Fitting an antibody to a charged and greasy site on IscX

How can one binder satisfy both charged groups and exposed hydrocarbon? This site on the Fe-S cluster assembly protein IscX, from Anaerolineae, presents a polar, acidic loop alongside helical surface where leucine, valine and methionine mix with charged residues. The binder is an antibody Fv. All structures and effects on binding here are a model's estimates, presumably reasonable but not measured.

Target: MSHQPDCEPLTWEGTHALALALHEAHPQVNLDEVSLEQLRQWVLALPCFVDDPALAHEGLLMAVLREWLEIVLEEAVSR

Starting design: VH: QVQLLESGAELARPGASVKLSCKASGYTFTSYSMQWVRQRPGQGLEWIGAINPKSGNTRYSQKFKGKATLTADTSSSTASMQLSSLASEDSAVYYCARSQILIFYWGQGTSVTVSS VL: DIQMTQSPSSLSASLGGKVTITCKANQDLYGFVAWYQHKPGKGPRLLIYYASRLQSGISSRFSGSGSGRDYSFSISNLEPEDAATYYCLQSSNRIRTFGGGTKLEIK

Predicted complex (target, then binder):
């Protein structure tokens, strides 16, 4: 168990929470340029991520990408 | 306002090359990919390829590899597509479009006519 | 490249009616399908993204559904301005593919 900062645990099942954390870490992302392997690496690097790296499969990563796209789209509308 | 202004109509002979341009304004050019799409008369939309203006990396549909070459000039916020070895089937309207996975903003289209 | 088969290629329908258009892919798209309206002399217009999400400013008469390889798009309560050609577009793998298009005529 790694040292936990004061933050909520992130897991693969929490795809929206993962997307929010990813956007906070990479606010200027161009999603056209993010490979699934890069996405996986970025999730595993999140400080509050506590799930099993081996559980990351293509469908799960695509779901995270979808949630991230929704955040990017909502941000563009409000600007 | 996001705007994509494409270059003017082209008339070319078979075997020639043309270079189409797409000047972007109203957004940070290097933060979005630029897509290219064509429509031949009476036909559907065909995706040609995309370029990341920041890195210069490109992707092409298999059909357009060797036909289209995409470039971007960040100093002028202009994406370009060169079409080589033109044939009559390359007569079409060509669109540029900006994307973050989704494509919302389209240029007005550039007509290319290849005539023998 | 992913192949997209769109059906039907054309159709004709009455005002106030409903039409449904389908796209089938040769692999899973994970919902990364968008639907566009295209009228002559204009650039394509995004209607539906991520299979089922209605784009801002687009009438709720347009809808989409589907998952995996099979996606559908519907227009209800048809109006004269709905006469256009409609396309699905997959964006699941950085290589985009349009469906062949469906020309809709309103009679």
């Amino acid at each position: 168990m790694s040292h936990q900062p004061d933050c909520e645990p992130l897991t693969w099942e929490g795809t929206h929470a993962l997307a929010l954390a990813l956007h906070e870490a990479h606010p200027q992302v161009n999603l056209d340029e993010v490979s699934l392997e890069q996405l996986r690496q970025w999730v595993l690097a999140l400080p509050c991520f506590v799930d099993d790296p081996a559980l990351a499969h293509e469908g799960l990563l695509m779901a995270v990408l979808r949630e991230w796209l929704e955040i990017v789209l909502e941000e563009a509308v409000s600007r | 306002q996001v705007q994509l202004l494409e270059s003017g109509a082209e008339l070319a002979r078979p075997g020639a090359s043309v270079k189409l341009s797409c000047k972007a304004s109203g957004y940070t050019f290097t933060s979005y990919s630029m897509q290219w799409v064509r429509q031949r008369p009476g036909q559907g939309l065909e995706w040609i390829g995309a370029i990341n203006p920041k890195s210069g990396n490109t992707r092409y549909s298999q059909k357009f590899k060797g036909k289209a070459t995409l470039t971007a000039d960040t100093s002028s916020s202009t994406a370009s597509m060169q079409l080589s070895s033109l044939a009559s089937e390359d007569s079409a309207v060509y669109y540029c479009a900006r994307s973050q996975i989704l494509i919302f903003y389209w240029g007005q289209g550039t007509s290319v006519t290849v005539s023998s | 490249d992913i192949q997209m088969t769109q059906s039907p290629s054309s159709l004709s329908a009455s005002l106030g009616g409903k039409v449904t258009i389908t796209c089938k892919a040769n692999q899973d798209l994970y919902g990364f399908v968008a639907w566009y309206q295209h009228k002559p002399g204009k650039g394509p217009r995004l209607l539906i993204y991520y299979a089922s999400r209605l784009q801002s400013g687009i009438s709720s008469r347009f809808s989409g559904s589907g998952s995996g390889r099979d996606y559908s798009f519907s227009i209800s309560n048809l109006e004269p301005e709905d006469a256009a050609t409609y396309y699905c577009l997959q964006s699941s793998n950085r290589i985009r593919t349009f469906g062949g298009g469906t020309k809709l005529e309103i009679k």

Binder residues are marked HC (heavy chain) or LC (light chain), and unmarked residues belong to the target. Numbering runs sequentially along each chain. Each step is compared with the working design, the best so far.

1. Q: HC Asn52 rests against the target's Glu33. Would lysine in its place hurt how the binder sticks? A: Yes, it is predicted to hurt badly, and is dropped. The model finds no reliable docking. A positive charge near glutamate looks attractive, but this spot may suit only a shorter side chain.

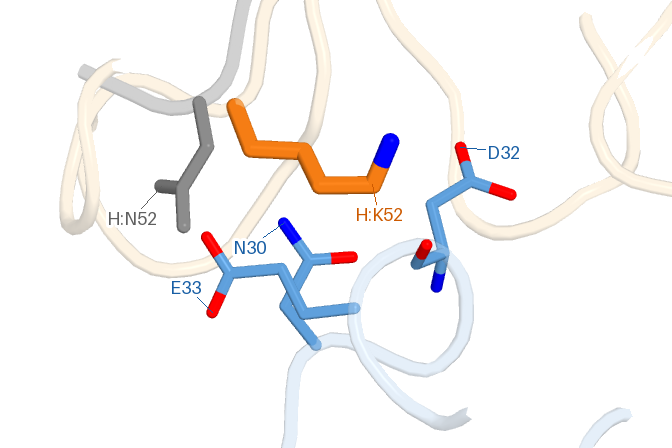
Lysine in place of HC Asn52 near Asn30, Asp32 and Glu33, with the old side chain gray, the new one orange and target residues blue. Throughout, dashed lines are the polar contacts of just the one model drawn; only those that persist from model to model count as bonds in the text.

2. Q: LC Tyr30 hydrogen-bonds to Glu58 and lies against Glu58, Gly59 and Met62. LC Arg53 forms a salt bridge with Glu70 but sits near the like-charged Arg66. How do arginine in place of LC Tyr30 and histidine in place of LC Arg53 compare with the working design? A: The pair probably underperforms it by far, and neither is kept. The complex becomes uncertain. Losing the ring, the salt bridge or both could be responsible.

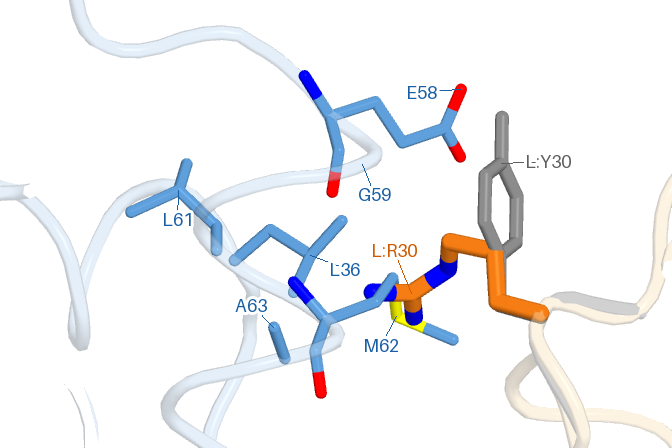
Arginine in place of LC Tyr30, overlaid on the earlier pose near Glu58, Gly59 and Met62.

3. Q: HC Ser33 hydrogen-bonds to Asn30 and Glu33 and touches Asp32. Is a variant with threonine there going to bind worse? A: No, it is predicted to bind better, and becomes the working design. Threonine preserves those contacts, and LC Arg94 gains a salt bridge with Glu33. The added methyl may steady the fit against the acidic loop while the hydroxyl keeps its partners.

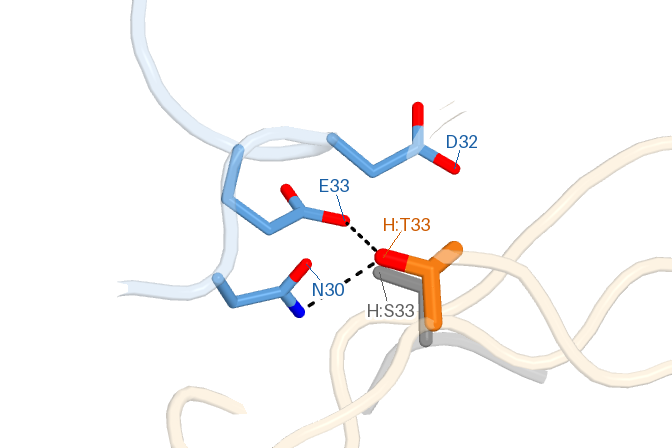
Threonine in place of HC Ser33, with Asn30, Asp32 and Glu33.

4. Q: HC Gln100 hydrogen-bonds to the Val29 backbone and touches Asn30. HC Ile101 contacts Leu31, Leu65 and Leu69, and its backbone bonds to Asp32. Would tryptophan in place of both, with tyrosine in place of the salt-bridging LC Arg94, hurt binding? A: Yes, the predicted loss is large, and all are discarded. HC Trp100 lies on Val72 and Leu73, HC Trp101 retains the old contacts, and LC Tyr94 only grazes Asp32. HC Arg59 gains a bond to the Asp32 backbone, while LC Tyr30 loses its bond to Glu58. Extra bulk and the missing salt bridge are both plausible causes.

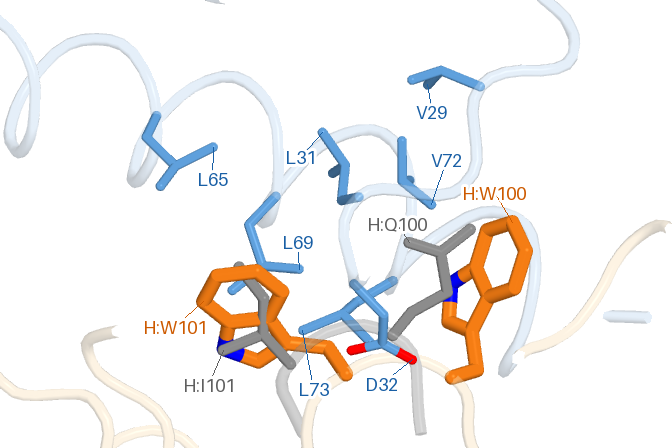
Tryptophans in place of HC Gln100 and HC Ile101, with Val29, Leu31, Asp32, Leu65, Leu69, Val72 and Leu73.

5. Q: HC Ser99 hydrogen-bonds to Asp32. How does tyrosine in its place compare with the working design? A: It probably falls far short, so serine stays. No dependable pose emerges. Tyrosine also has a hydroxyl, but carries it on a large ring that likely cannot fit where serine does.

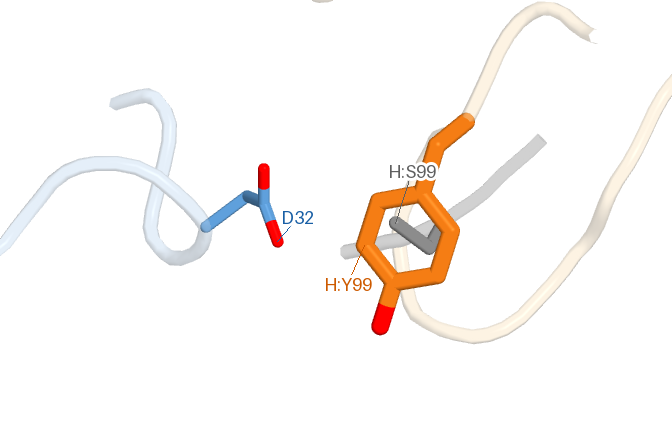
Tyrosine in place of HC Ser99, with Asp32.

6. Q: HC Tyr32 just brushes Asn30, while HC Thr33 bonds to Asn30 and Glu33. Is a variant with histidine in place of HC Tyr32 and arginine in place of HC Thr33 going to bind worse? A: Yes, far worse by prediction, and it is set aside. The model cannot place the binder with assurance. Arginine may be too long for threonine's niche despite the nearby acids, though the histidine could also contribute.

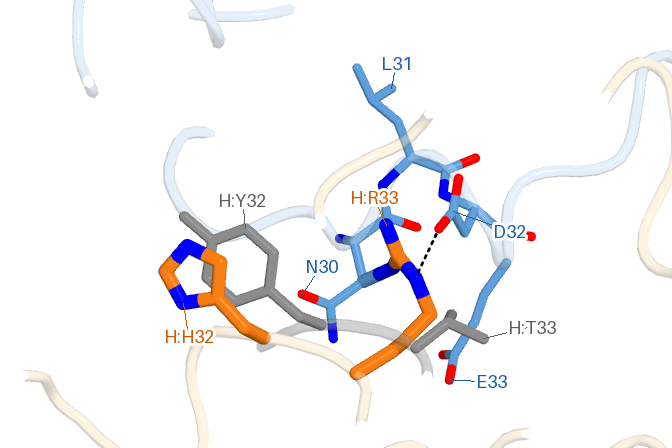
Histidine in place of HC Tyr32 and arginine in place of HC Thr33, with Asn30, Leu31, Asp32 and Glu33.

7. Q: HC Arg59 forms salt bridges with Asp32 and Glu33, and the framework residue LC Tyr49 leans on Leu73. Would glutamate in place of HC Arg59, asparagine in place of LC Tyr49 and alanine in place of the peripheral HC Tyr32 hurt binding? A: Yes, they are expected to hurt severely, and none is retained. The docking is unresolved. Glutamate facing an acidic loop suggests repulsion, but the lost aromatic rings cannot be excluded as causes.

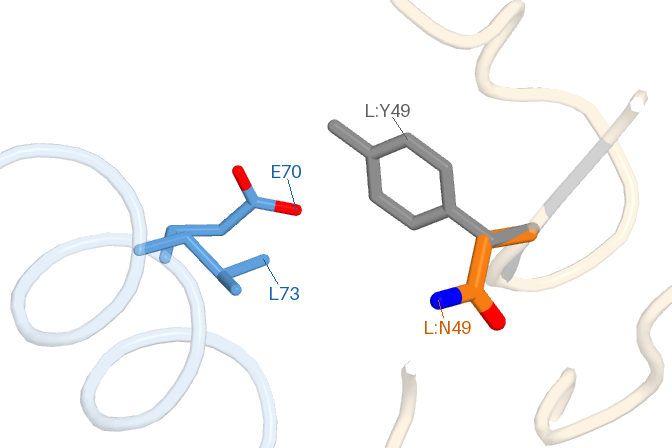
Asparagine in place of LC Tyr49, overlaid on the earlier pose near Glu70 and Leu73.

8. Q: HC Ser31 lightly touches Asn30, and HC Gln35 hydrogen-bonds to Asp32. How do asparagine in place of HC Ser31 and aspartate in place of HC Gln35 compare with the working design? A: They probably do much worse, and are dropped. HC Asn31 bonds to Gln28, but HC Asp35 has no lasting target contact. HC Thr33 trades its Glu33 bond for one to Asp32, and the LC Arg94 salt bridge disappears. An added negative charge may unsettle the network around the loop.

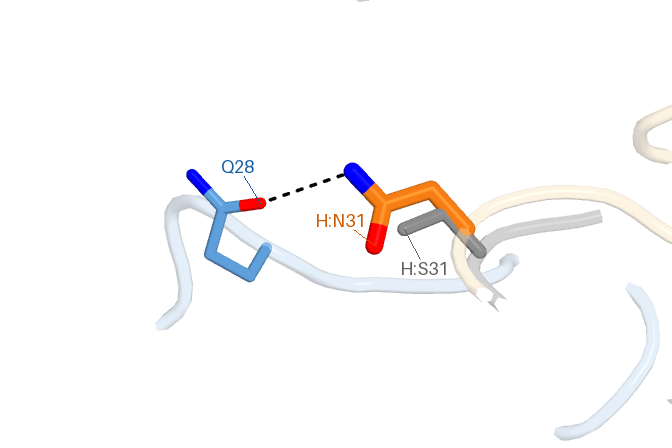
Asparagine in place of HC Ser31, with Gln28.

9. Q: Is a variant with isoleucine in place of HC Ser99, a hydrogen-bond partner of Asp32, going to bind worse? A: Yes, the model expects much weaker binding, and serine remains. Isoleucine makes no stable target contact, and HC Ile101 loses touch with Leu31 and Leu65. A branched hydrocarbon cannot bond to the carboxylate and may also displace its own loop.

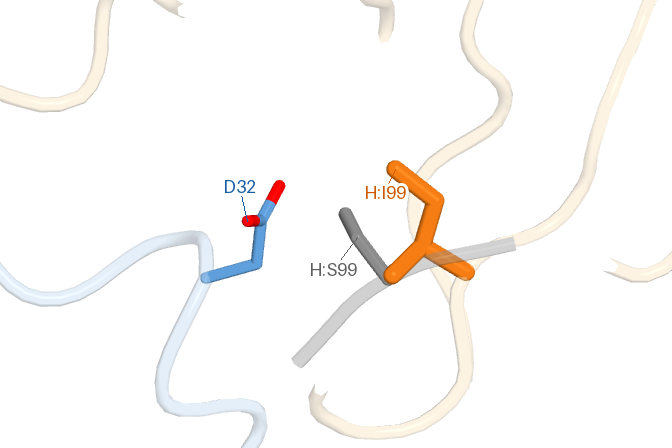
Isoleucine in place of HC Ser99, with Asp32.

10. Q: HC Thr33 bonds to Asn30 and Glu33, and LC Arg53 pairs with Glu70. Would lysine in place of HC Thr33 and aspartate in place of LC Arg53 hurt binding? A: Yes, a steep decline is predicted, and both are rejected. There is no trustworthy pose. Lysine may crowd the loop, and aspartate could repel Glu70 even with the positive Arg66 nearby.

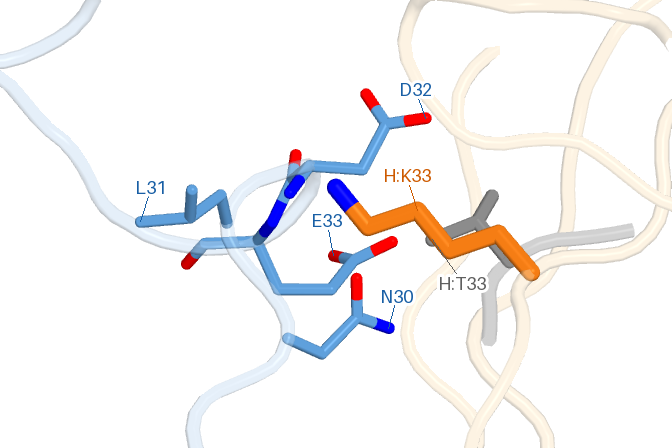
Lysine in place of HC Thr33, overlaid on the earlier pose near Asn30, Leu31, Asp32 and Glu33.

11. Q: LC Tyr30 covers Glu58, Gly59 and Met62 and bonds to Glu58. How does leucine in its place compare with the working design? A: It probably underperforms by a wide margin, so tyrosine stays. The model settles on no clear arrangement. Hydrophobicity alone seems insufficient: glycine leaves an open patch on the helix that a flat ring may cover better, and leucine offers no hydroxyl.

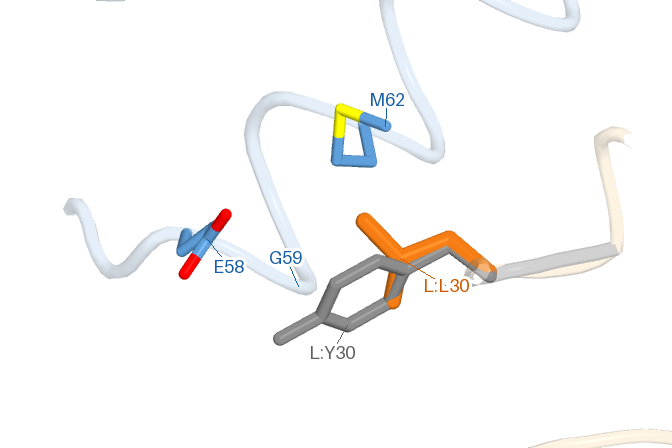
Leucine in place of LC Tyr30, overlaid on the earlier pose near Glu58, Gly59 and Met62.

12. Q: HC Thr33 bonds to the acidic loop, and LC Tyr30 lies on the helix at Glu58. Is a variant with leucine in place of HC Thr33 and aspartate in place of LC Tyr30 going to bind worse? A: Yes, it is computed to be far worse, and is discarded. Its placement is unreliable. Leucine removes a bonding hydroxyl and aspartate puts an acid near Glu58, so either could be at fault.

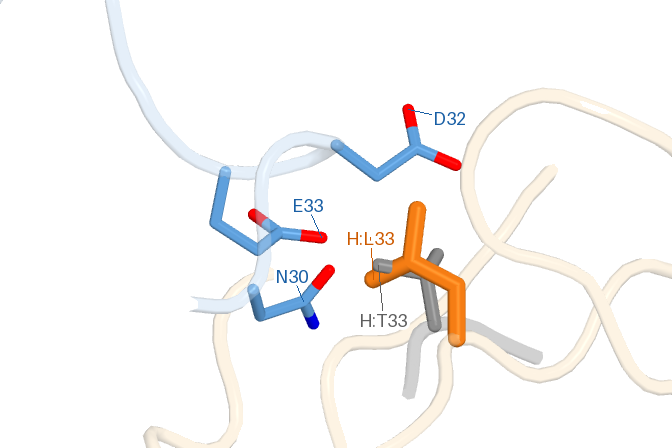
Leucine in place of HC Thr33, overlaid on the earlier pose near Asn30, Asp32 and Glu33.

13. Q: LC Arg96 forms a salt bridge with Asp32. Would tyrosine in its place hurt binding? A: Yes, it is predicted to hurt greatly, and arginine is retained. Tyrosine hydrogen-bonds to Asp32, but LC Arg94 loses its bridge to Glu33. A neutral donor apparently cannot replace a positive charge beside these adjacent acids.

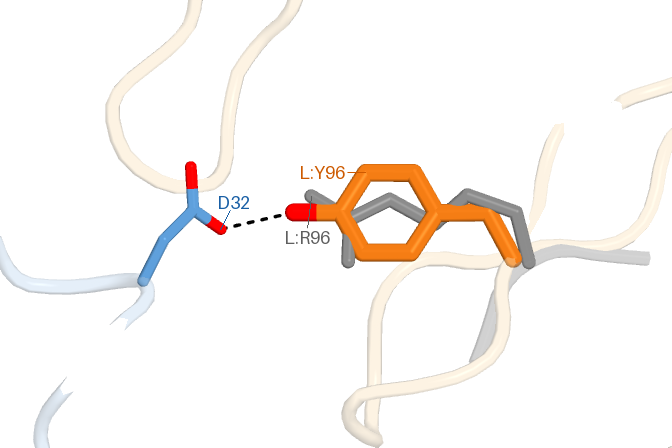
Tyrosine in place of LC Arg96, with Asp32.

14. Q: HC Gln100 bonds to the Val29 backbone, and HC Ile101 sits among Leu31, Leu65 and Leu69. How do valine in place of HC Gln100 and leucine in place of HC Ile101 compare with the working design? A: They probably outperform it, and both are carried forward. HC Val100 gives up the hydrogen bond and lightly touches Leu31, Asp32, Leu69 and Val72. HC Leu101 keeps the leucine contacts and the backbone bond to Asp32. Modest aliphatic side chains may fit this greasy patch better than the tryptophans of step 4, though neither substitution can be credited alone.

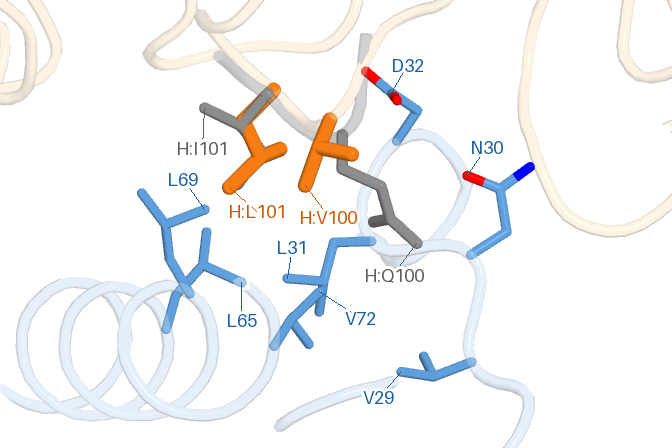
Valine in place of HC Gln100 and leucine in place of HC Ile101, with Val29, Leu31, Asp32, Leu65, Leu69 and Val72.

15. Q: HC Ser99 still bonds to Asp32. Is a variant with leucine in its place going to bind worse? A: Yes, much worse in the prediction, and it is not kept. No convincing complex forms in the model. Together with tyrosine and isoleucine, this suggests that the position needs to be small and polar.

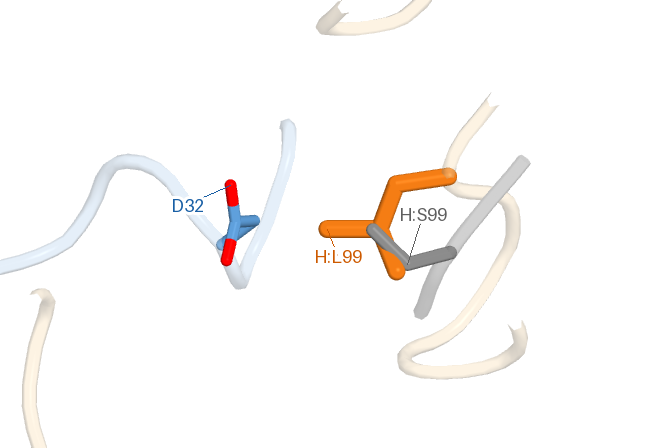
Leucine in place of HC Ser99, with Asp32.

16. Q: LC Tyr30 spans Glu58, Gly59 and Met62. Would proline in its place hurt binding? A: Yes, a large loss is expected, and tyrosine remains. Proline reaches only Met62, and LC Phe32 loses contact with Arg66. HC Val100, HC Ile103 and LC Tyr49 gain contact with Leu69, but this apparently cannot make up for the uncovered stretch of helix.

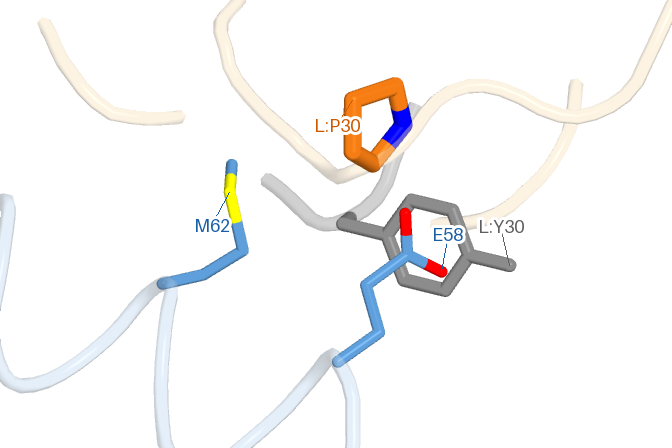
Proline in place of LC Tyr30 near Glu58 and Met62, with the earlier binder overlaid on the new pose.

17. Q: HC Leu102 now has no consistent target contact, LC Tyr50 rests on Arg66, and LC Ser92 skims Met62. How do methionine in place of HC Leu102 and alanines in place of LC Tyr50 and LC Ser92 compare with the working design? A: They probably outperform it, and all are kept. HC Met102 reaches Leu69, LC Ala50 makes no lasting contact, and LC Ala92 still skims Met62. The LC Tyr30 backbone gains a bond to Arg66 and LC Tyr49 meets Glu70, while HC Leu101 loses Leu65. Flexible methionine and the room left by the ring may let the helix settle differently, but their effects are not separated.

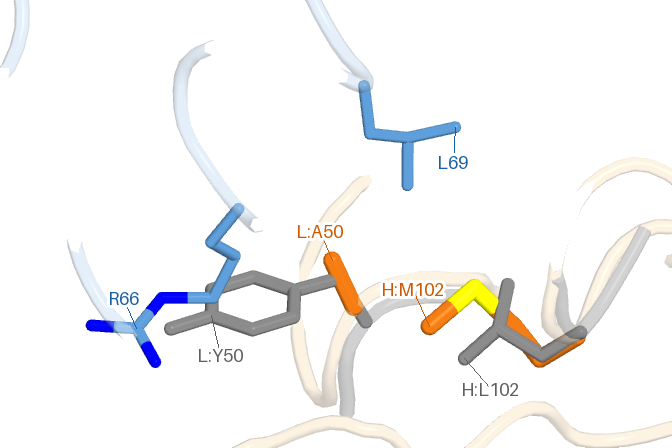
Methionine in place of HC Leu102 and alanine in place of LC Tyr50, with Arg66 and Leu69.

The best design combines steps 3, 14 and 17. It is predicted to bind far better than the start, with a confidently modelled interface.

Final design: VH: QVQLLESGAELARPGASVKLSCKASGYTFTSYTMQWVRQRPGQGLEWIGAINPKSGNTRYSQKFKGKATLTADTSSSTASMQLSSLASEDSAVYYCARSVLMIFYWGQGTSVTVSS VL: DIQMTQSPSSLSASLGGKVTITCKANQDLYGFVAWYQHKPGKGPRLLIYAASRLQSGISSRFSGSGSGRDYSFSISNLEPEDAATYYCLQSANRIRTFGGGTKLEIK

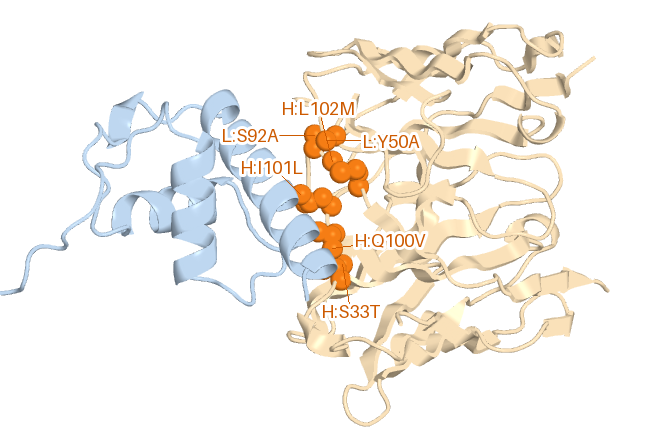
The final complex, with the target pale blue, the binder pale orange and side chains that differ from the start as orange spheres.

What does this target want? At the loop bearing Asn30, Asp32 and Glu33, the predictions favor small polar residues, namely HC Thr33, HC Asn52 and HC Ser99, supported by the salt bridges of HC Arg59, LC Arg94 and LC Arg96.

Over Leu31, Leu69 and Leu73, they favor moderate hydrophobic side chains: HC Val100, HC Leu101, HC Met102 and HC Ile103. Along the helical surface, the aromatic LC Tyr30 covers Glu58 to Met62, LC Phe32 meets Met62, Leu65 and Arg66, and LC Tyr49 joins LC Arg53 at Glu70.

The predictions argue most directly against enlarging HC Ser99, putting lysine in place of HC Asn52, removing the charge of LC Arg96 or giving up the ring of LC Tyr30. Combined substitutions also caution, less conclusively, against larger residues at HC position 33, tryptophans at HC positions 100 and 101, and acids facing the target's acids.